Reshaping a minibinder against a Leptonema illini protein

The starting design was a helical minibinder of 94 residues, set against the DNA polymerase beta domain protein region from Leptonema illini.

Target sequence: MTNVIFHPPRHPADMAYREGIVKQLQLLLKDRVDQAYIFGSFTTEGFHGDSDLDLILICRTEEPFVERGRSFFDLFDLGIAIDLLVYTPEEWEQIKREKPVGFWKSAVATLRQIL

Starting binder sequence: MSVSAFFKNRRLYRILENSGDPEKLAQKFKRFAEKRAPPSDPERIRELLEFIVRVMQEEGFSKEYIEKVLEALRRNHPYSKSAESLLERLRRRQ

A model of the two together, with the target as the first chain:
Amino acid sequence: MTNVIFHPPRHPADMAYREGIVKQLQLLLKDRVDQAYIFGSFTTEGFHGDSDLDLILICRTEEPFVERGRSFFDLFDLGIAIDLLVYTPEEWEQIKREKPVGFWKSAVATLRQIL
Amino acid sequence: MSVSAFFKNRRLYRILENSGDPEKLAQKFKRFAEKRAPPSDPERIRELLEFIVRVMQEEGFSKEYIEKVLEALRRNHPYSKSAESLLERLRRRQ
Repeated sequence: MTNVIFHPPRHPADMAYREGIVKQLQLLLKDRVDQAYIFGSFTTEGFHGDSDLDLILICRTEEPFVERGRSFFDLFDLGIAIDLLVYTPEEWEQIKREKPVGFWKSAVATLRQIL
Repeated sequence: MSVSAFFKNRRLYRILENSGDPEKLAQKFKRFAEKRAPPSDPERIRELLEFIVRVMQEEGFSKEYIEKVLEALRRNHPYSKSAESLLERLRRRQ
């Protein structure tokens, strides 16, 4: 009997699923935001079918911080739970200038710009 | 998706649906806020805590229960000042 370490391949449907979601986000968000980012488990091998998609949108807005997601109702038709954060460009620049701590430290490690 | 469905998919409302012990709910709110407001942004922290209290009031939580959640948050930097301010406002009767 030989000892063989078996490395099963990645599940192709998970990759195609995530690529499809990113493409849909790009289409829906085009010309509506200055930038868009995803982060967290969606961008890693830790993603599971019950995981939220963590999405950051950068755009100019007069809305109070807690109300900004209302303009993006259509994103929730994608069939994935979205945890949506909306910042102004000025707020985003302040976040980027600060040394990341706590939650933001781990978020930066997985951050991927999609627009 | 309807406006109502949008709000029910929000992370905050899912946290409230599983409410229980005020201390545990305060810890869930802490995790919610950490994702949205860095400790260096006290105005954002205040806005989030004000929003959380308004949503709890809309969902029919008692004043006493909300006070217990705020008391737990007051013990946790960086929420102490905002929670104290909200406790003072809540204790002044309308």

All structures and binding outcomes here came from computation, and none from experiment.

The binder's N-terminal loop lay along a target helix, with Phe6 against target Gly69, Arg70, Phe73 and Phe76. In binder helix 1, Arg11 and Arg14 formed salt bridges to target Asp52. In helix 2, Lys35 paired with target Asp54 and Asp83, and Arg36 with Asp83. Helix 3 rested Arg44 and Leu48 on target Phe65, and Phe51 on target Val66. Each step applied swaps to the parent sequence, meaning the best design so far.

With p.Phe7Leu and p.Arg14Lys, the predicted affinity for the target stayed about where it was. Binder Phe7 had grazed target Arg70, while leucine brushed Phe76 and Ile82. Lys14 did not keep the arginine's salt bridge to target Asp52, which suggested that this bridge was dispensable, unless the leucine compensated. Neither swap was kept.

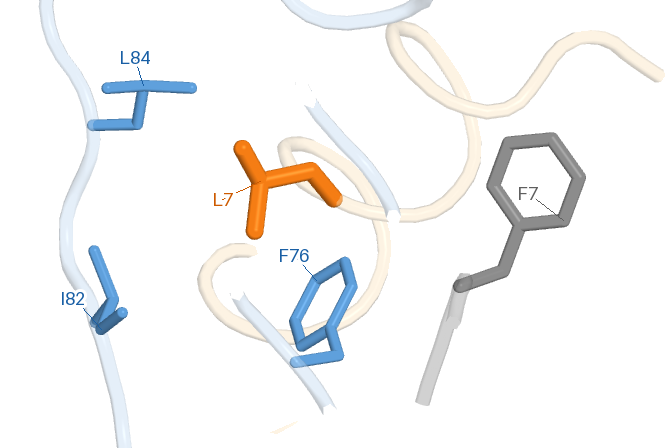
The p.Phe7Leu swap near target Phe76, Ile82 and Leu84, with the old binder laid onto the new pose, the old side chain gray, the new one orange and target residues blue. Here and below, any dashes link polar atoms that lie close in one sampled model; the discussion ignores those that don't recur across predictions.

The p.Val3Pro and p.Phe7Arg swaps enhanced predicted affinity, and both entered the parent sequence. Neither new residue in the binder's N-terminal loop held a steady contact, so the contacts did not explain the gain. Proline may have restrained the loop, or arginine may have suited an exposed position better than phenylalanine.

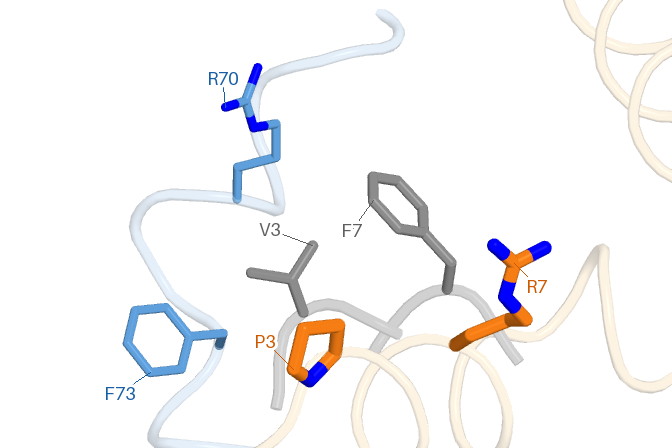
The p.Phe7Arg and p.Val3Pro swaps near target Arg70 and Phe73.

Next came the binder carrying p.Arg11Lys, which outperformed the parent sequence in modelled binding. Like the arginine, Lys11 formed a salt bridge with target Asp52 and lay against Asp83. The swap was made alone and so earned the credit, although the contacts were unchanged. Lysine's compact charged tip perhaps fitted better between these acids. It was carried forward.

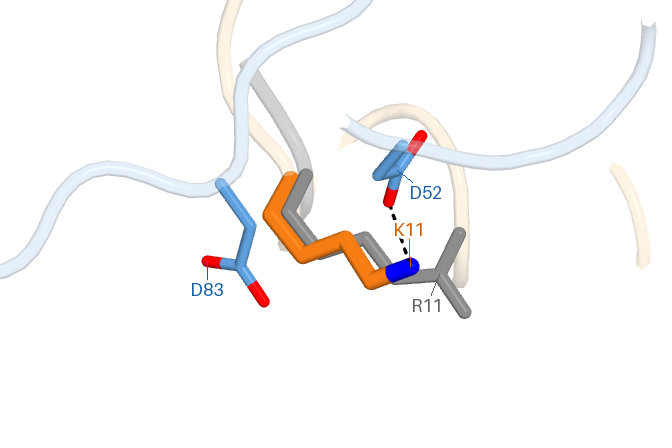
The p.Arg11Lys swap with target Asp52 and Asp83.

With p.Lys81Glu, computed affinity was essentially unchanged. This position in binder helix 5 had no steady target contact with either charge, which probably explained why the reversal was tolerated. The parent sequence stood.

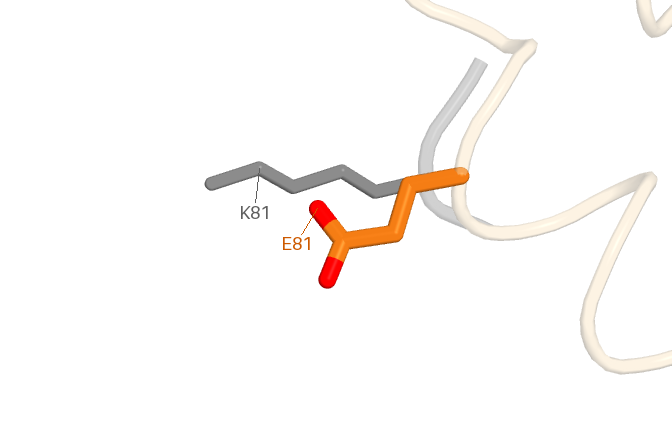
The p.Lys81Glu swap, with no target residue close enough to draw.

Together, p.Lys8Met, p.Glu34Ala and p.Arg75Glu sharply reduced predicted affinity and were discarded. Met8 settled on target Gly69, where the lysine had held no steady contact. Ala34 only skimmed target Phe103 and Trp104, and position 75 in helix 4 made no lasting contact. The pose shifted: binder Phe6 left target Phe73, Asn9 left Phe76, and Arg10 lost its hydrogen bond to the Val66 backbone. New packing by binder Arg7 and Pro39 apparently could not repay this disturbance.

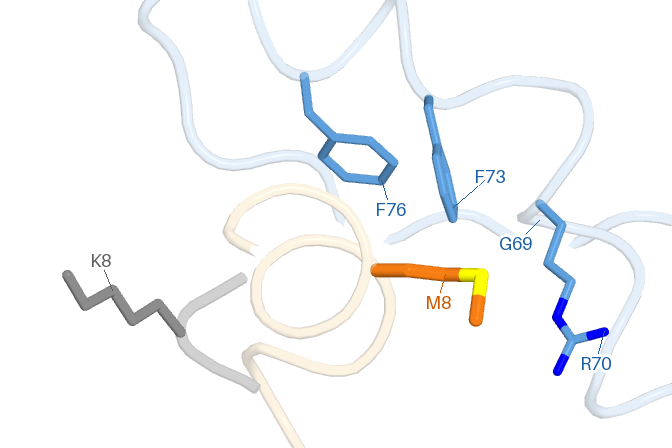
The p.Lys8Met swap near target Gly69, Arg70, Phe73 and Phe76, with the old binder laid onto the new pose.

The binder carrying p.Glu17Val and p.Asp41Asn roughly matched the parent sequence in predicted binding. Neither position, in helix 1 and the loop before helix 3 respectively, engaged the target before or after. Binder Pro38 gained packing on target Ile95 and Trp104 without evident benefit, and the swaps were set aside.

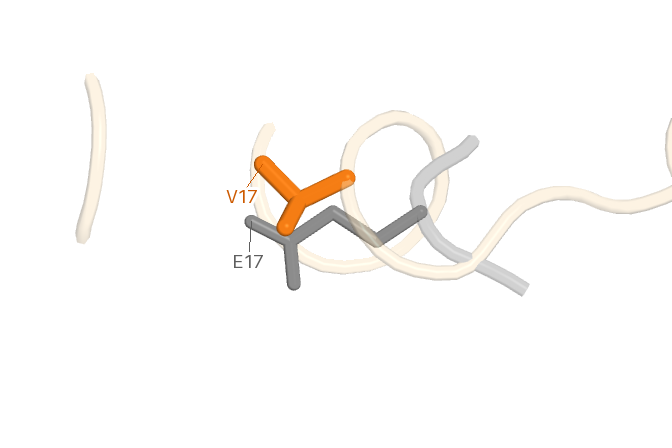
The p.Glu17Val swap, with no target residue within drawing range.

With p.Asn9Tyr and p.Pro78Asp, predicted affinity fell. Binder Asn9 had rested on target Phe76, whereas tyrosine made a hydrogen bond to the Val66 backbone in a shifted pose. Binder Arg10 lost its own bond there, Phe6 came off target Phe73, and Arg36 came off Phe65. The bulky ring may have displaced the loop, though losing proline at the noncontacting position 78 could also have altered the fold. Both swaps were dropped.

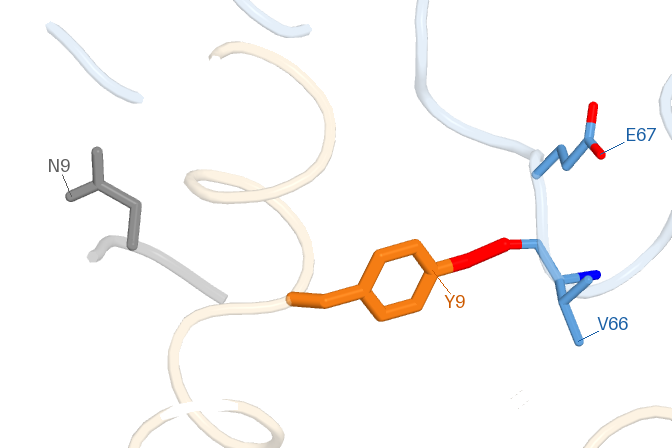
The p.Asn9Tyr swap near target Val66 and Glu67, with the old binder laid onto the new pose.

The p.Gln27Arg and p.Asp41Asn swaps were about neutral for computed affinity. Position 27 in binder helix 2 stayed clear of steady contact, as did position 41. A new hydrogen bond from binder Arg14 to the backbone of target Ile82 brought no clear advantage, and the parent sequence remained.

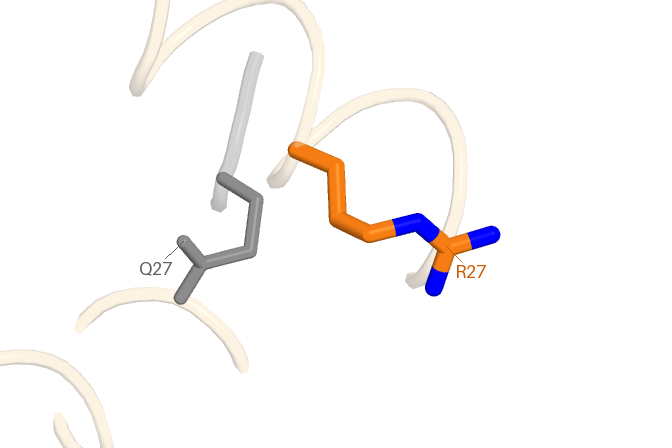
The p.Gln27Arg swap, with no target residue near enough to show.

The binder carrying p.Glu34Leu and p.Leu48Phe fell far short of the parent sequence in predicted binding and was rejected. Binder Glu34 had only grazed target Phe103, while Leu48 had leaned on Phe65. The variant could not be placed reliably, so its contacts were unknown. Crowding by the larger ring and loss of the glutamate were both plausible causes.

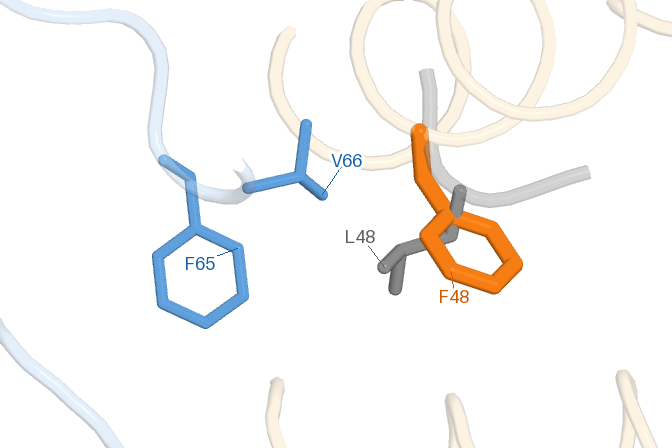
The p.Leu48Phe swap near target Phe65 and Val66.

With p.Asp41Asn, p.Arg44Ile and p.Glu47Asn, predicted affinity rose, and all three were adopted. Binder Arg44 had paired with target Glu91 but sat close to the like charge of Arg68. Isoleucine gave up both relationships and packed against Phe65, Tyr87 and Glu91, its branched hydrocarbon suiting the aromatic surface. Binder Glu47 had scarcely reached target Phe65 and Val66. Asparagine, whose amide can donate hydrogen bonds, bonded to their backbone and also packed on Pro64. Asn41 merely brushed target Glu91.

The pose shifted too: binder Lys8 settled on target Phe73 and Phe76, and Lys11 gained a salt bridge to Asp83, while Phe6, Asn9 and Arg10 lost contacts. Since p.Asp41Asn had appeared in two neutral steps, the helix 3 swaps were the likelier contributors, though neither was isolated.

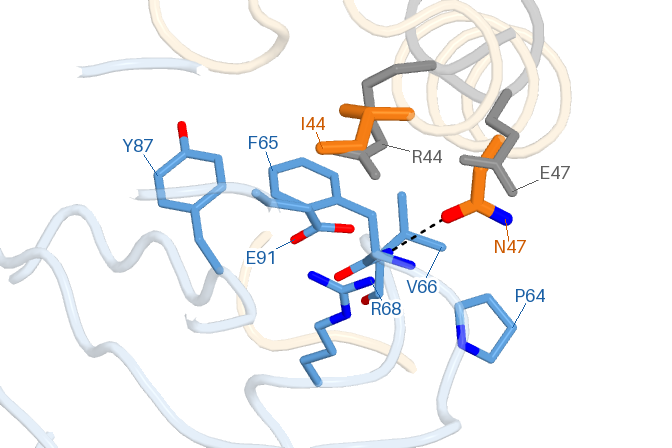
The p.Arg44Ile and p.Glu47Asn swaps with target Pro64, Phe65, Val66, Arg68, Tyr87 and Glu91.

The p.Glu34Ala swap, on its own, reduced predicted affinity and was not retained. Its slight contact moved from target Phe103 to Trp104. Binder Ser40 and Asn41 gained hydrogen bonds to target Gln94, but Lys8 lost Phe73 and Phe76. Glu34 thus seemed to matter indirectly, perhaps by helping to position helix 2.

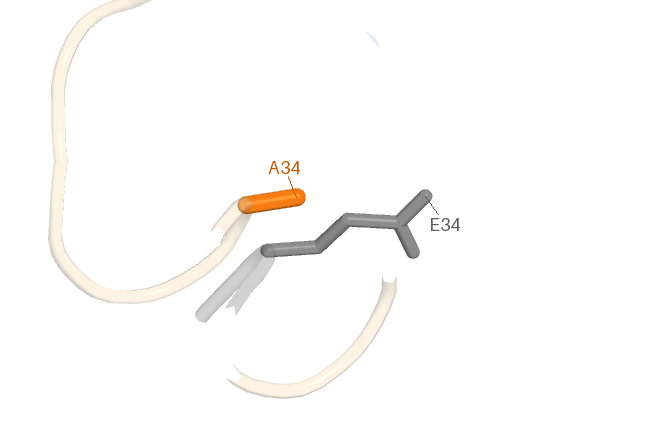
The p.Glu34Ala swap, with no target residue close enough to draw.

The binder carrying p.Lys24Glu and p.Arg89Lys underperformed the parent sequence in modelled binding and was set aside. These positions, in helices 2 and 5, had no steady target contact before or after. Hydrogen bonds to target Gln94 appeared again, and binder Lys8 slipped off Phe73, but nothing at the swapped sites explained the loss.

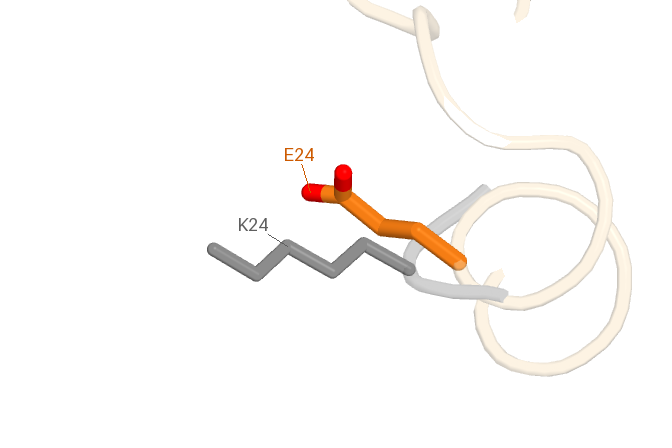
The p.Lys24Glu swap, with no target residue within drawing range.

With p.Lys24Glu and p.Arg75Glu, computed affinity also fell, and the parent sequence stood. Neither binder position engaged the target, so contacts again offered no explanation. The shared p.Lys24Glu came under suspicion, possibly for upsetting charge pairing within the binder, but it was never tested alone.

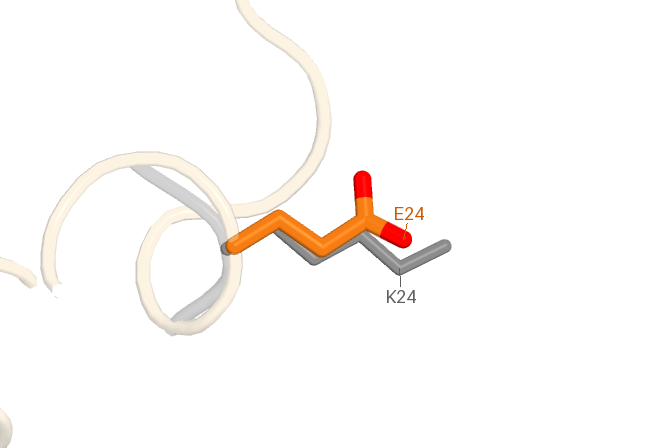
The p.Lys24Glu swap in this variant, with no target residue near enough to show.

The p.Ala5Leu and p.Glu34Ala swaps greatly reduced predicted affinity and were discarded. Binder Ala5 had nestled against target Gly69, Phe73 and Phe76, whereas leucine kept only Phe73, which binder Lys8 lost. Ala34 made a backbone hydrogen bond to target Trp104. Because p.Glu34Ala alone had cost less in the same parent sequence, the leucine appeared to add damage. The shallow surface over a helical glycine probably had room only for a small side chain.

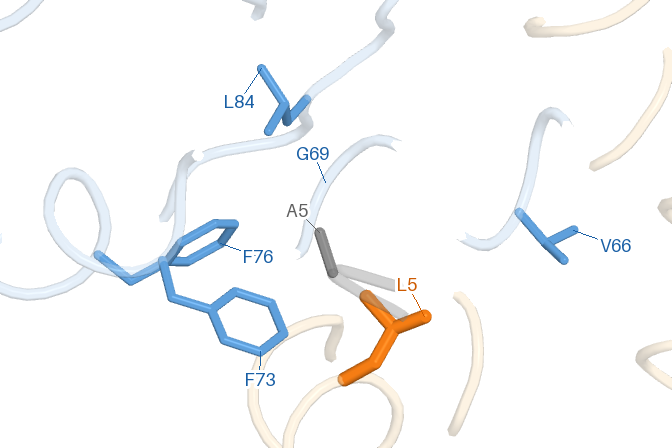
The p.Ala5Leu swap near target Val66, Gly69, Phe73, Phe76 and Leu84.

The binder carrying p.Arg36Lys and p.Phe51Gln performed far worse than the parent sequence in predicted binding and was rejected. Lys36 preserved the arginine's packing on target Phe65 and Leu85, its salt bridge to Asp83 and its backbone bond to Tyr87. Gln51 still met target Val66, though a polar amide was probably a poorer partner for valine than an aromatic ring. The pose shifted, with binder Lys35 losing its salt bridges to target Asp54 and Asp83, and Lys8 leaving Phe76. Either swap might have unseated these neighbours.

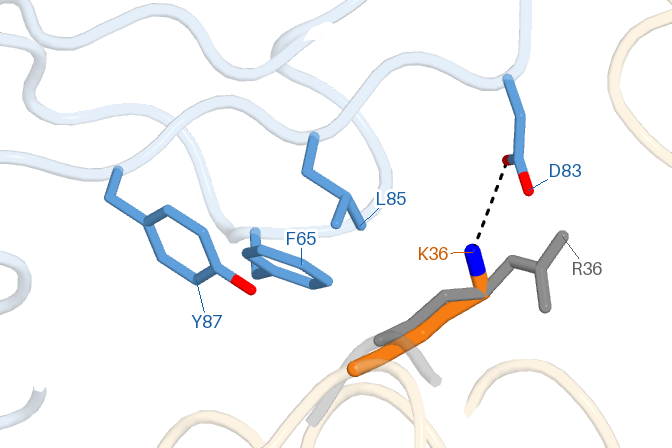
The p.Arg36Lys swap with target Phe65, Asp83, Leu85 and Tyr87.

With p.Pro3Glu and p.Pro39Glu, predicted affinity rose, and both swaps were kept. Binder Pro3 had skimmed target Arg70 and Phe73, and glutamate added faint contact with Val66 and Glu67. Glu39 brushed target Glu98 and Val101, where proline had held nothing steadily. Binder Phe6 gained packing on target Leu85, while Arg54 lost a salt bridge to Glu67. Removing the prolines may have let the loops settle better, since the glutamates themselves contributed little direct contact.

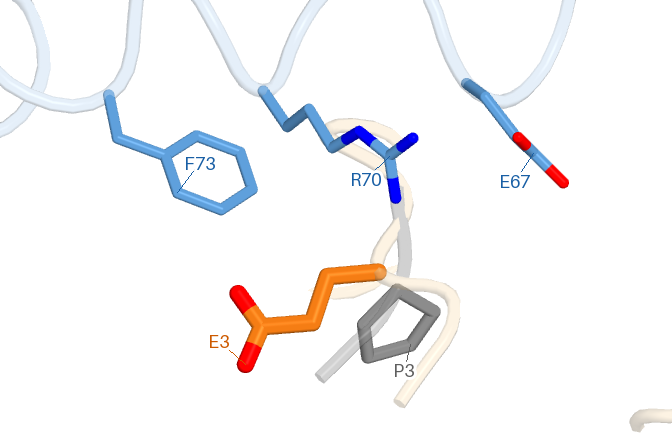
The p.Pro3Glu swap near target Glu67, Arg70 and Phe73.

This design was the overall best, with a confidently modelled interface and far better predicted binding than the start. Relative to the starting sequence, it carried p.Val3Glu, p.Phe7Arg, p.Arg11Lys, p.Pro39Glu, p.Asp41Asn, p.Arg44Ile and p.Glu47Asn.

Final binder sequence: MSESAFRKNRKLYRILENSGDPEKLAQKFKRFAEKRAPESNPEIIRNLLEFIVRVMQEEGFSKEYIEKVLEALRRNHPYSKSAESLLERLRRRQ

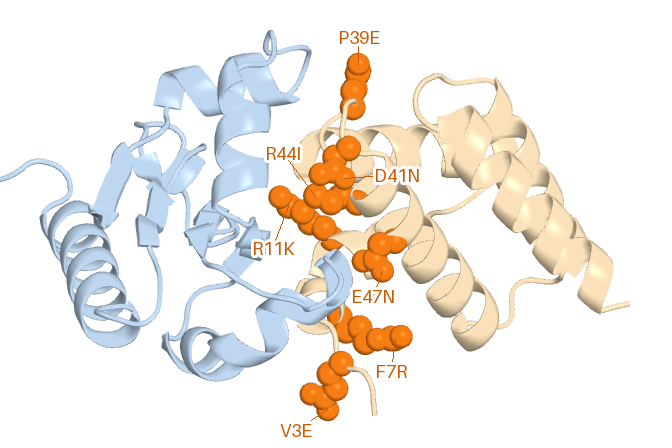
The whole final complex, with the target pale blue, the binder pale orange and side chains that differ from the start as orange spheres.

The predictions favored a binder that covered the target's hydrophobic surface around Phe65, Val66, Leu85 and Tyr87 with nonpolar side chains, here Phe6, Ile44 and Phe51, and offered the backbone of Phe65 and Val66 a short amide, Asn47. They favored positive charges at the target's Asp52, Asp54 and Asp83, supplied by binder Lys11, Lys35 and Arg36. At target Gly69, Phe73 and Phe76, they favored a close-lying loop with a small residue at binder position 5 and lysine's long chain at position 8.

The clearest things to avoid were replacing binder Glu34 and adding bulk at position 5. Larger rings at positions 9 and 48, glutamate at 24 or 75, methionine at 8, lysine at 36 and glutamine at 51 were also disfavored, though only in combination with other swaps. Added contacts did not reliably improve predicted binding, particularly when the N-terminal loop or the salt bridges to the target's aspartates were disturbed.